# Fitting a helical minibinder to a SUKH-4 immunity protein

On the SUKH-4 immunity protein from Asanoa, our binder covers a patch of strands and loops where hydrophobic side chains lie alongside a few charged ones.

Target sequence: MEESLTDRLDDLEWWLRMLRRPVVDLLVPGLPADGTTRHGPLPPVVVEWFGWHDGVTRAPGQDHRDVEVIPGYAPLALAEAVGLRPAYEEDPVLLLGDGWLPLLATEEGDLFAALWSGPYEPRVVAIRSGEPTRIEFTDLPAMVEFFVECFRRGGFTVDADGRFTADRARYEELYDELDSPH

Starting minibinder, 91 residues: MRELAEATFRKFREVYEHYAEQGDFTEESVRELQRLLDELREAVERALAEMEADPDPSGDEPIEAIILVSQFLQAEHLLEKARAALAARQR

Structure prediction before any mutation:
């Protein structure tokens, strides 16, 4: 039986608990499926993503490291994701049409986003300042599986100061092995 | 052709950002941006044609097409901003 996105997200959350990441206590309960319809129809897998958790609790002066689910990236609430689109369309003039939604963001504004065209299954694209947008993962389950493998196989670690750290060389090795678009 | 489009877009952005940071666009820099935009248009058109002629079984092509068109539209908009900035300096 093929694992669902939710099953893989539960694995990710298990790793966050095992590594005692502060974000676990900040994850907002997921939205019910009908809680996403005010933003128009969304692909089922995107509904499933926000059904897992609707981002993280935010507070003024919050340390971004406390809300990361992987090194650098925090999950967005659906409302935050929808609200970010106009800003990116204005600067840096990111025009991807109607079928996209950011899922994870760094403090600097780099994104992993779902991007889809009509009825087709979403891809995950990386949006990074100064870089061309590109397909990073075939789909959301592939992205989450890759993150789980990074925890399992040493691509993501917690250093002596409690900081989430990515080993770039190991990350690239795992990426080439597990989810290369070509 | 996707690689050429991507490289051309990177060069376009490097030129644009250089002059935007200093606020000193010139007629020469705008002509260079226009030349790069024309190259980008051709690269994007050829990449889209290659996708139609030899479909990739992976299913990525609709998304890659959106990304390529987005790069061109972004470059086109940035050139309009560069022209406006040049015009403002010349008043």
């Amino acid at each position: 039986m093929e694992e669902s996105l939710t099953d893989r997200l539960d694995d990710l959350e298990w790793w966050l608990r095992m590594l005692r990441r502060p974000v676990v206590d900040l994850l907002v309960p997921g939205l019910p499926a009908d809680g996403t319809t005010r933003h128009g129809p969304l692909p089922p897998v995107v509904v499933e993503w926000f059904g897992w958790h609707d981002g993280v609790t935010r507070a003024p002066g919050q340390d971004h490291r406390d809300v990361e689910v992987i090194p650098g990236y925090a999950p967005l609430a659906l409302a935050e994701a929808v609200g970010l689109r106009p800003a990116y369309e204005e600067d840096p003039v990111l025009l991807l049409g109607d079928g996209w939604l950011p899922l994870l963001a760094t403090e600097e504004g780099d994104l992993f986003a779902a991007l889809w065209s009509g009825p087709y299954e979403p891809r995950v694209v990386a949006i990074r300042s100064g870089e061309p947008t590109r397909i990073e993962f075939t789909d959301l389950p592939a992205m989450v599986e890759f993150f789980v493998e990074c925890f399992r196989r040493g691509g993501f670690t917690v250093d002596a100061d409690g900081r989430f750290t990515a080993d770039r060389a190991r990350y690239e090795e795992l990426y080439d092995e597990l989810d290369s678009p070509h | 052709m996707r690689e050429l489009a991507e490289a051309t877009f990177r060069k376009f952005r490097e030129v644009y950002e250089h002059y935007a940071e200093q606020g000193d666009f010139t007629e020469e820099s705008v002509r260079e941006l226009q030349r790069l935009l024309d190259e980008l248009r051709e690269a994007v058109e050829r990449a889209l044609a290659e996708m139609e002629a030899d479909p990739d079984p992976s299913g990525d092509e609709p998304i890659e097409a959106i990304i390529l068109v987005s790069q061109f539209l972004q470059a086109e908009h940035l050139l309009e901003k560069a022209r406006a900035a040049l015009a403002a300096r010349q008043r």

The binder's third helix makes most of the interface, running from target Tyr120 and Arg123, over the strand residues Leu115 and Ile135, to the loop spanning Pro92 to Leu96. Its first helix meets another target loop, around Gly130 and Pro132.

All structures and binding outcomes here come from computed models of the complex, not from measurements. Each candidate adds substitutions to the best design so far and is compared with it.

## 1. What does Asp56→Thr/Ser70→Phe/Leu73→Glu do?

Prediction: The candidate ranks far lower than the starting design and is dropped.

In helix 3, Ser70 originally hydrogen-bonds to the backbone of target Leu95, and Leu73 rests against the same residue. Binder loop residue Asp56 has no stable contact. The candidate cannot be placed reliably on the target, but a bulky ring and a negative charge may both suit this hydrophobic loop poorly.

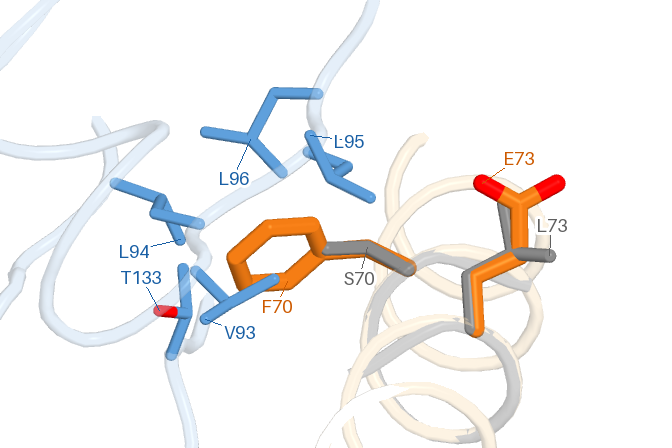
Ser70→Phe/Leu73→Glu overlaid on the earlier pose near target Val93, Leu95 and Leu96, with old side chains gray, new ones orange and target residues blue. These views use one predicted model apiece and draw its polar contacts as dashes; the text counts only contacts that most of the models share.

## 2. How does Gly59→Glu/Asp60→Glu/Ser70→Leu fare?

Prediction: It is a much poorer predicted binder, so the starting design stays.

Target Arg123 normally hydrogen-bonds to the backbone of binder Gly59 and forms a salt bridge with binder Asp60. Both partners change, while position 70 loses its hydroxyl. No trustworthy complex emerges to show which change matters.

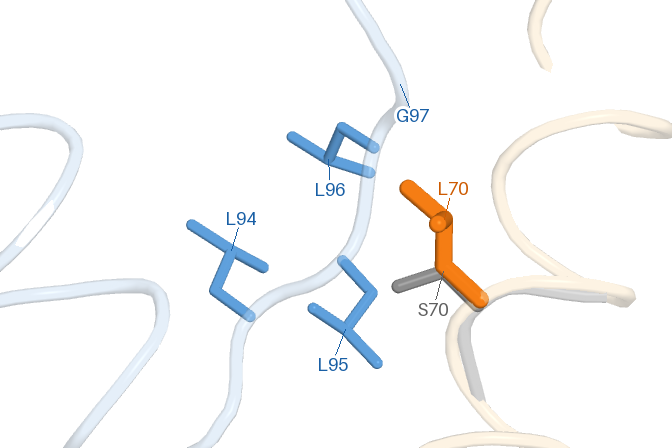
Ser70→Leu overlaid on the earlier pose beside target Leu94, Leu95 and Leu96.

## 3. What follows from Gly23→Asp/Gly59→Pro/Gln74→Ala?

Prediction: The set is predicted to be strongly deleterious and is discarded.

Pro59 only grazes target Tyr120 and Arg123, and the backbone hydrogen bonds from binder positions 58 and 59 to Arg123 disappear, perhaps because proline constrains the start of helix 3. Ala74 still touches target Val93 but lacks glutamine's bond to the Pro92 backbone. Binder loop position 23 has no lasting contact either way.

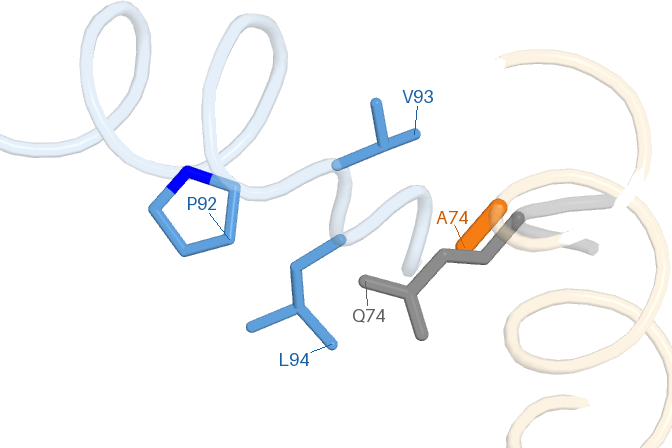
Gln74→Ala beside target Pro92, Val93 and Leu94.

## 4. Where does Arg10→Lys/Ile63→Glu rank?

Prediction: It ranks far below the starting design, which is retained.

Binder Ile63 nestles among target Leu115, Trp116, Arg123 and Ile135. Burying a carboxylate there is plausibly costlier than exchanging one positive residue for another beside target Pro132. Without a dependable model of the new complex, that remains an inference.

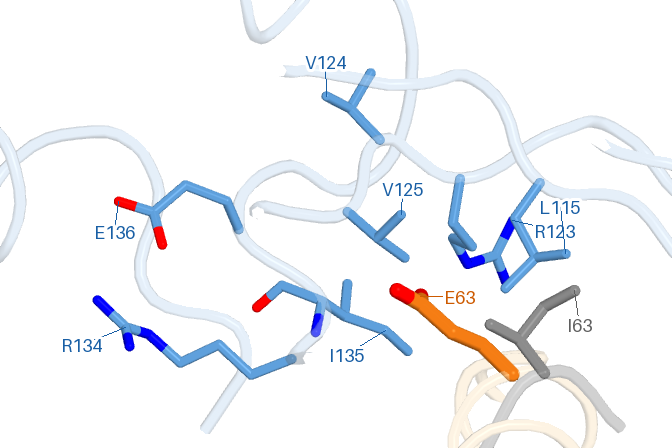
Ile63→Glu overlaid on the earlier pose among target Leu115, Arg123 and Ile135.

## 5. What about Ala47→Ile/Asp60→Glu/Glu64→Asp?

Prediction: This is a far poorer predicted binder, and it is set aside.

Both original acids lean on target Ile135, and Asp60 also pairs with target Arg123. The substitutions preserve charge but alter reach, which may matter here. Ala47, in helix 2, has no regular target contact, though enlarging it could disturb the binder's fold. The candidate's placement is uncertain.

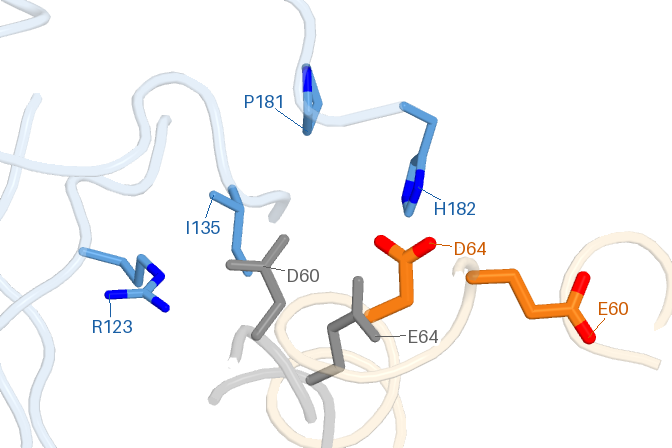
Asp60→Glu/Glu64→Asp overlaid on the earlier pose near target Arg123 and Ile135.

## 6. How does Phe9→Tyr/Gly59→Ile/Ile67→Met compare?

Prediction: It ranks much lower and is not kept.

Three sites change together: Phe9 against target Pro132, Gly59 at target Arg123, and Ile67 against target Leu115, Thr133 and Arg134. A branched side chain may fit badly where glycine sat, but the model is too uncertain to assign a cause.

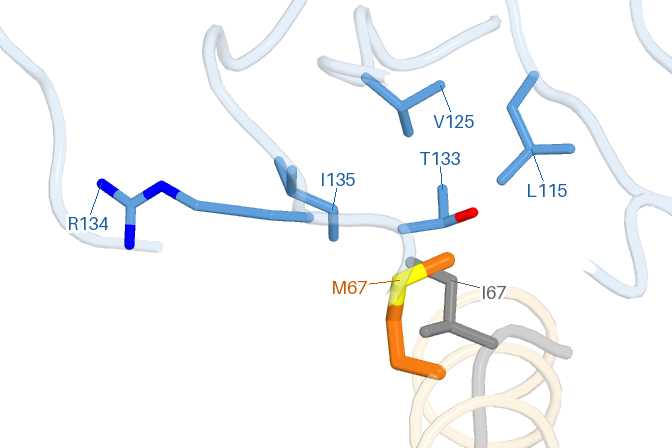
Ile67→Met among target Leu115, Val125, Thr133 and Arg134.

## 7. What is the effect of Arg13→Thr/Ile63→Met/Ile66→Tyr?

Prediction: The combination is predicted to be highly deleterious, leaving the starting design in place.

Both binder isoleucines cover target Leu115, with Ile66 also reaching target Leu96, while binder Arg13 touches target Gly130. Flexible methionine and broad tyrosine may not reproduce that compact fit, although no reliable arrangement is found to check this.

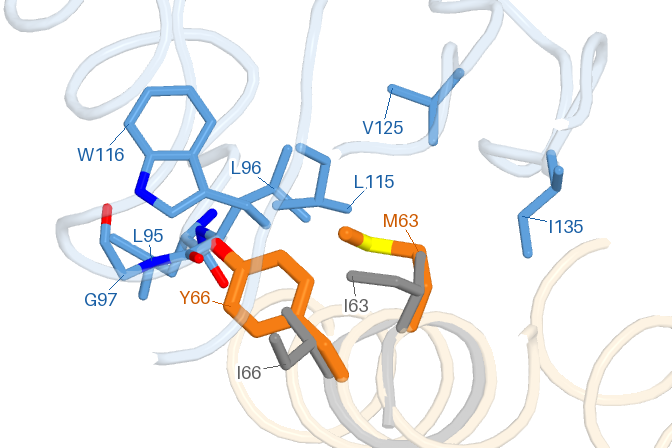
Ile63→Met/Ile66→Tyr overlaid on the earlier pose near target Leu96, Leu115 and Trp116.

## 8. What happens with Ile67→Trp/Gln74→Phe/His77→Ile?

Prediction: The candidate ranks far lower and is dropped.

Tryptophan needs much more room than Ile67 occupies beside target Leu115. Binder Gln74 and His77, both against target Val93, become nonpolar, removing the amide that bonds to the target Pro92 backbone. Crowding is plausible, but the new contacts cannot be modelled with confidence.

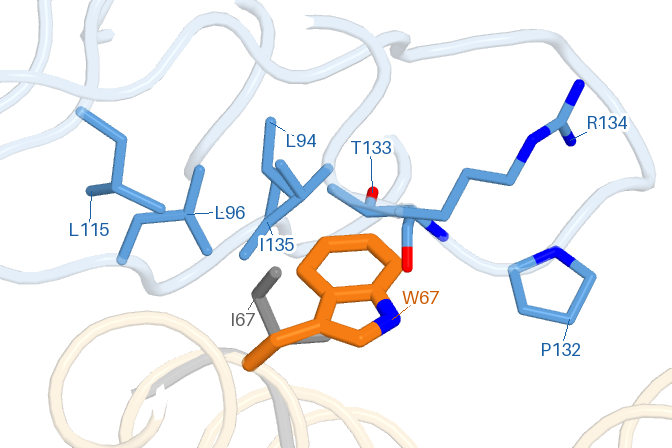
Ile67→Trp overlaid on the earlier pose near target Leu115, Thr133 and Arg134.

## 9. How does Ile67→Leu/Gln71→Asn fare?

Prediction: It ranks higher and becomes the best design so far.

Leu67 keeps the contacts with target Leu115, Thr133 and Arg134 and adds Val125. Where Gln71 only brushed the target, the shorter Asn71 settles against Pro132 and hydrogen-bonds to the Thr133 backbone. These gains in helix 3 apparently outweigh costs that include binder Gln74 losing its bond to target Pro92 and binder Arg10 approaching the like-charged target Arg134. Neither substitution can be credited alone.

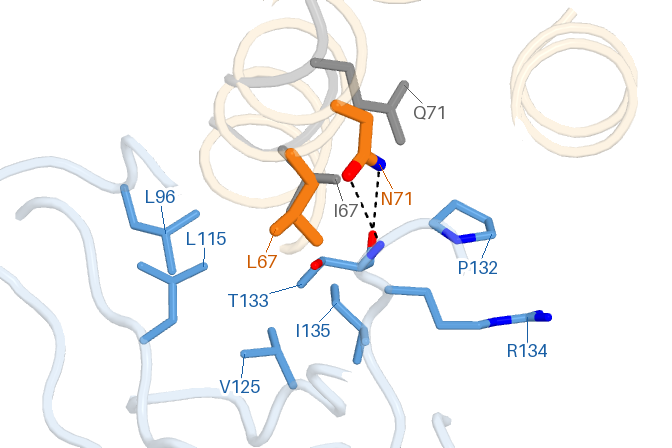
Ile67→Leu/Gln71→Asn with target Leu115, Val125, Pro132 and Thr133.

## 10. What does Arg13→Phe/Asp56→Asn/Pro62→Ala do?

Prediction: The set is predicted to be beneficial and is carried forward.

In helix 1, Arg13 touched only target Gly130, whereas Phe13 spreads across Gly130, Glu131 and Pro132. A flat ring may suit this surface of backbone and proline. Binder Glu17 now meets Gly130 too. Ala62 preserves proline's contact with target Tyr120, and position 56 still has no consistent partner, though either could contribute indirectly.

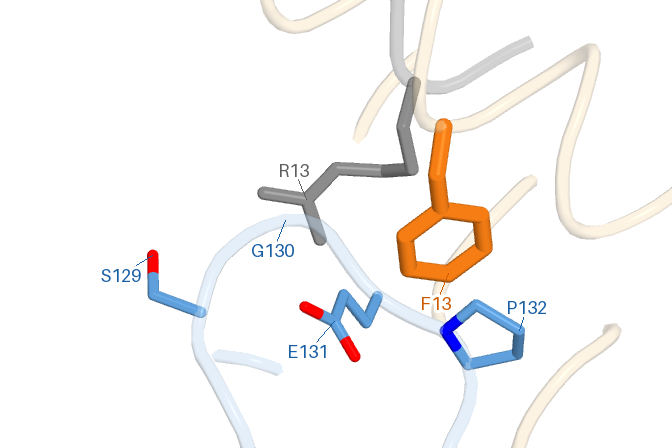
Arg13→Phe beside target Gly130, Glu131 and Pro132.

## 11. Where does Phe9→Ile/Val69→Pro/Leu73→Lys rank?

Prediction: It is a better predicted binder and takes over as the best design so far.

Lys73 reaches target Val93 as well as Leu95, probably using its hydrocarbon stem while the charge stays in water. Ile9 keeps the contact with target Pro132, and binder Arg10 no longer lies close to target Arg134. Pro69, like valine, only skims target Leu95. Proline usually strains a helix, and the contacts do not explain its acceptance here.

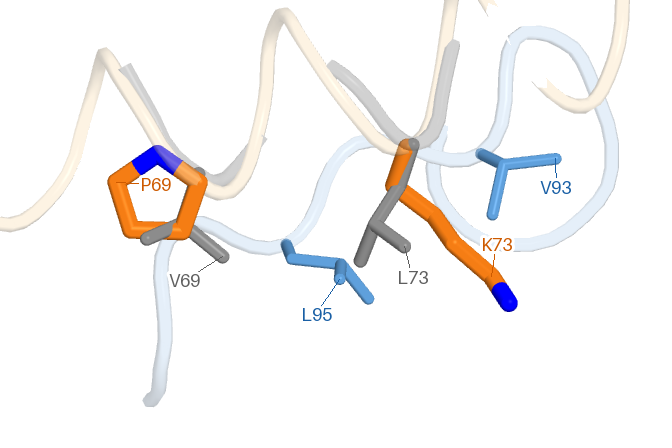
Val69→Pro/Leu73→Lys beside target Val93 and Leu95.

## 12. What about Arg10→Tyr/Ile66→Met/Ser70→Tyr?

Prediction: It ranks lower than candidate 11, which stays.

Tyr10 turns a marginal contact with target Pro132 into a real one and bonds to target Arg134. Met66 retains target Leu96 and Leu115. Tyr70 touches target Pro92, Val93, Leu96 and Thr133 but gives up serine's bond to Leu95. Meanwhile, binder Lys73 and His77 leave Val93, and His77 loses a hydrogen bond to target Asp91, suggesting that the large ring displaces its neighbours.

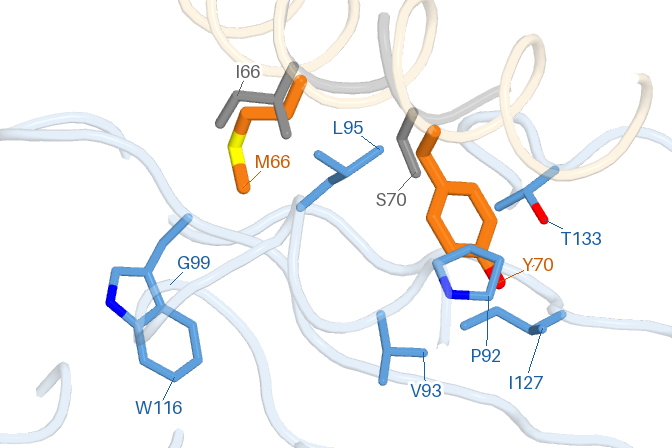
Ile66→Met/Ser70→Tyr near target Pro92, Val93, Leu95 and Thr133.

## 13. What follows from Ser70→Val/Lys73→Tyr?

Prediction: The pair is predicted to be deleterious and is not adopted.

Both new residues touch target Leu95, but Val70 cannot make serine's hydrogen bond, and Tyr73 lacks lysine's contact with target Val93. Target Asp91 also loses its hydrogen bond to binder His77 and its salt bridge to binder Lys81. Nonpolar contact seems a poor replacement for these polar links.

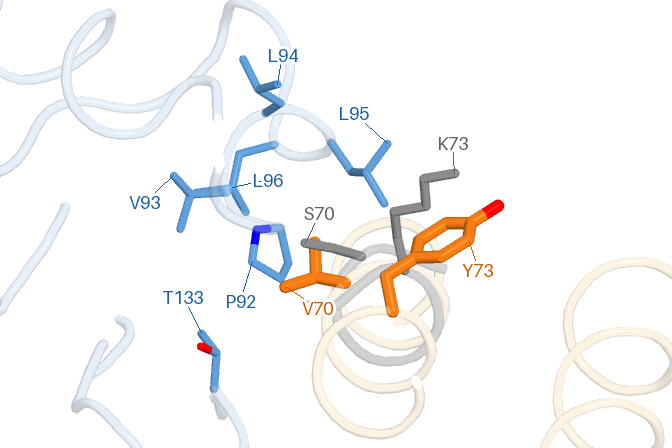
Ser70→Val/Lys73→Tyr beside target Val93, Leu95 and Leu96.

## 14. How does Ile66→Asn/His77→Arg compare?

Prediction: It is a poorer predicted binder, so candidate 11 remains.

Polar Asn66 hardly engages the target, where isoleucine covered Leu96 and Leu115. Arg77 stays against target Val93 but trades histidine's bond to target Asp91 for one to the Glu90 backbone. Lost hydrophobic packing is a likely cost, though the two effects are not separated.

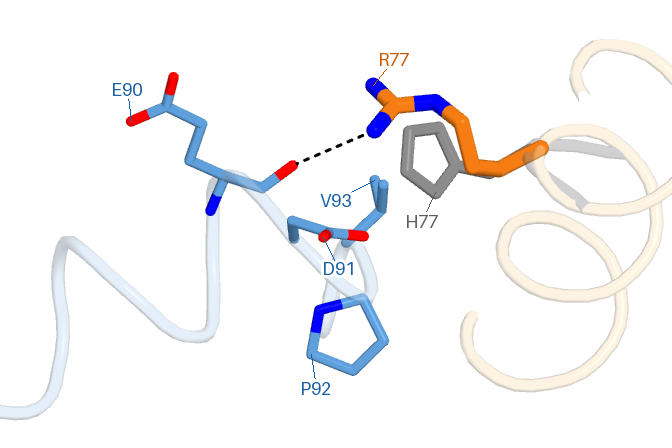
His77→Arg near target Glu90, Asp91 and Val93.

## 15. What happens with Phe13→Leu/Ile63→Leu/Lys73→Asn?

Prediction: The candidate ranks lower and is set aside.

Leu13 touches the same target residues as phenylalanine, and Asn73 keeps target Leu95 while bonding to the Val93 backbone. Leu63 exchanges target Ile135 for Ser117. Binder Leu67 picks up Ile135, but binder Ile66 slips off target Leu115, hinting that the branching of residue 63 shapes the surrounding packing.

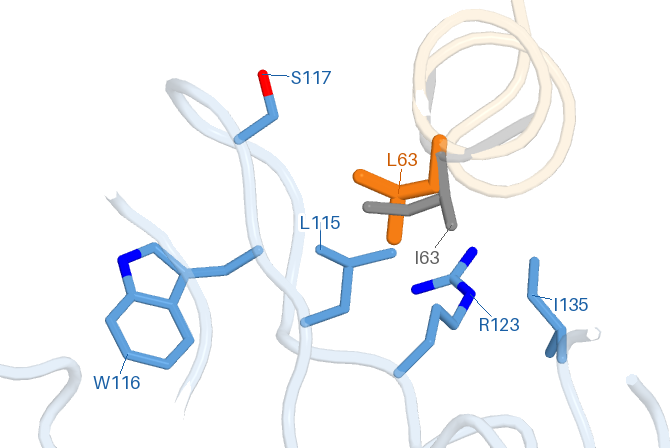
Ile63→Leu among target Leu115, Ser117 and Ile135.

## 16. What is the effect of Glu17→Trp/Ile63→Leu/Lys81→Glu?

Prediction: These substitutions are predicted to be deleterious together, and none is kept.

Leu63 shifts as before, and binder Ile66 again leaves target Leu115. Reversing the charge at position 81 removes the salt bridge to target Asp91, and binder His77 loses its bond there too. Trp17 stays on target Gly130 and adds a hydrogen bond to its backbone, apparently too little to compensate.

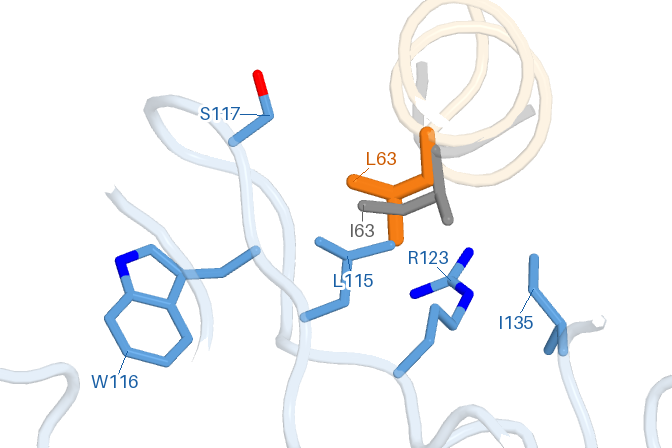
Ile63→Leu with target Leu115, Trp116, Ser117 and Arg123.

## 17. How does Phe13→Arg/Gly59→Pro/Lys73→Leu fare?

Prediction: It ranks below candidate 11 and is discarded.

Arg13 covers the same loop as phenylalanine and bonds to the target Glu131 backbone, while Pro59 meets target Tyr120 more fully than glycine did. However, Leu73 only grazes target Val93 and Leu95, and binder Ser70 loses its packing against Leu95. A looser fit on that loop may outweigh the gains.

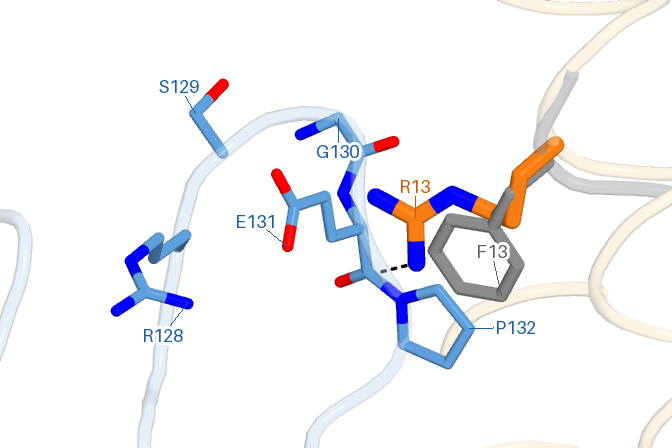
Phe13→Arg beside target Gly130, Glu131 and Pro132.

## 18. What does Arg10→Phe/Glu64→Arg/Leu67→Arg do?

Prediction: The result is a far poorer predicted binder and is dropped.

Binder Arg10 had little contact to lose, but Glu64 rested on target Ile135 and Leu67 on target Leu115 and Val125. Two arginines would bring positive charge onto hydrophobic strands near target Arg123 and Arg134. That is a plausible cause, though no reliable complex is obtained.

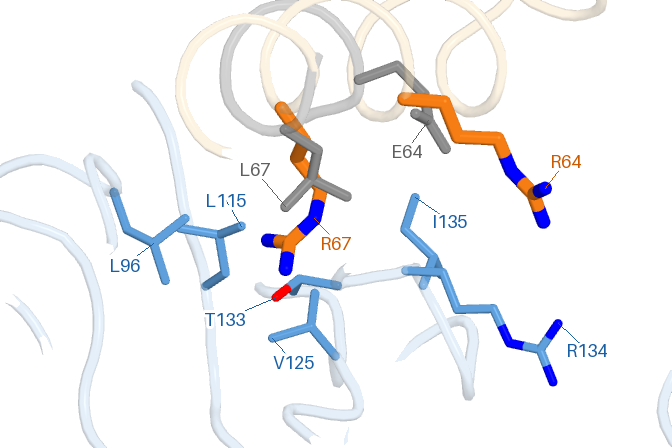
Glu64→Arg/Leu67→Arg overlaid on the earlier pose near target Leu115, Val125, Arg134 and Ile135.

## What this target wants from a binder

Candidate 11 is the best design overall, ranking far higher than the start with a confidently predicted interface. It carries Phe9→Ile/Arg13→Phe/Asp56→Asn/Pro62→Ala/Ile67→Leu/Val69→Pro/Gln71→Asn/Leu73→Lys.

Final sequence: MRELAEATIRKFFEVYEHYAEQGDFTEESVRELQRLLDELREAVERALAEMEADPNPSGDEAIEAILLPSNFKQAEHLLEKARAALAARQR

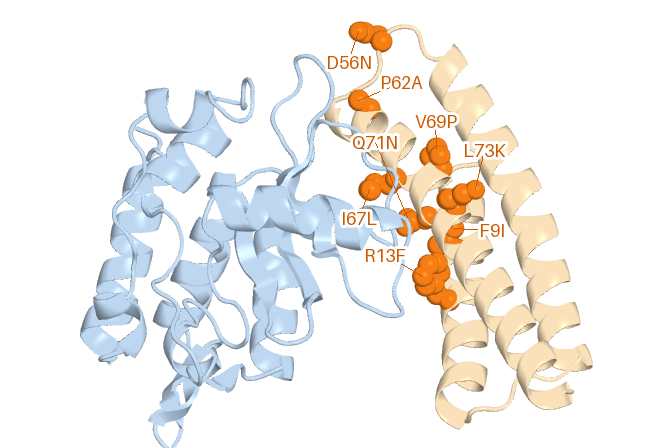
The final complex, with the target pale blue, the binder pale orange and side chains that differ from the start as orange spheres.

The predictions favor a compact aliphatic centre, with binder Ile63, Ile66 and Leu67 gathered around target Leu115. Polar links surround it: binder Ser70 and Asn71 bond to the target backbone, Asp60 pairs with target Arg123, and His77 and Lys81 hold target Asp91. At the edges, the favored design lays an aromatic ring at position 13 across target Gly130 to Pro132, and a long lysine at 73 along target Val93 and Leu95.

Because substitutions always come in groups, lessons about single positions are inferences. Even so, the predictions argue against charge at binder positions 63 and 67, large rings at 66 and 67, and acids at 73 and 81. Every candidate that replaces binder Gly59, Asp60, Ile63, Ile66 or Ser70 ranks lower, even when it gains contacts. The models favor keeping those residues and refining the fit around them.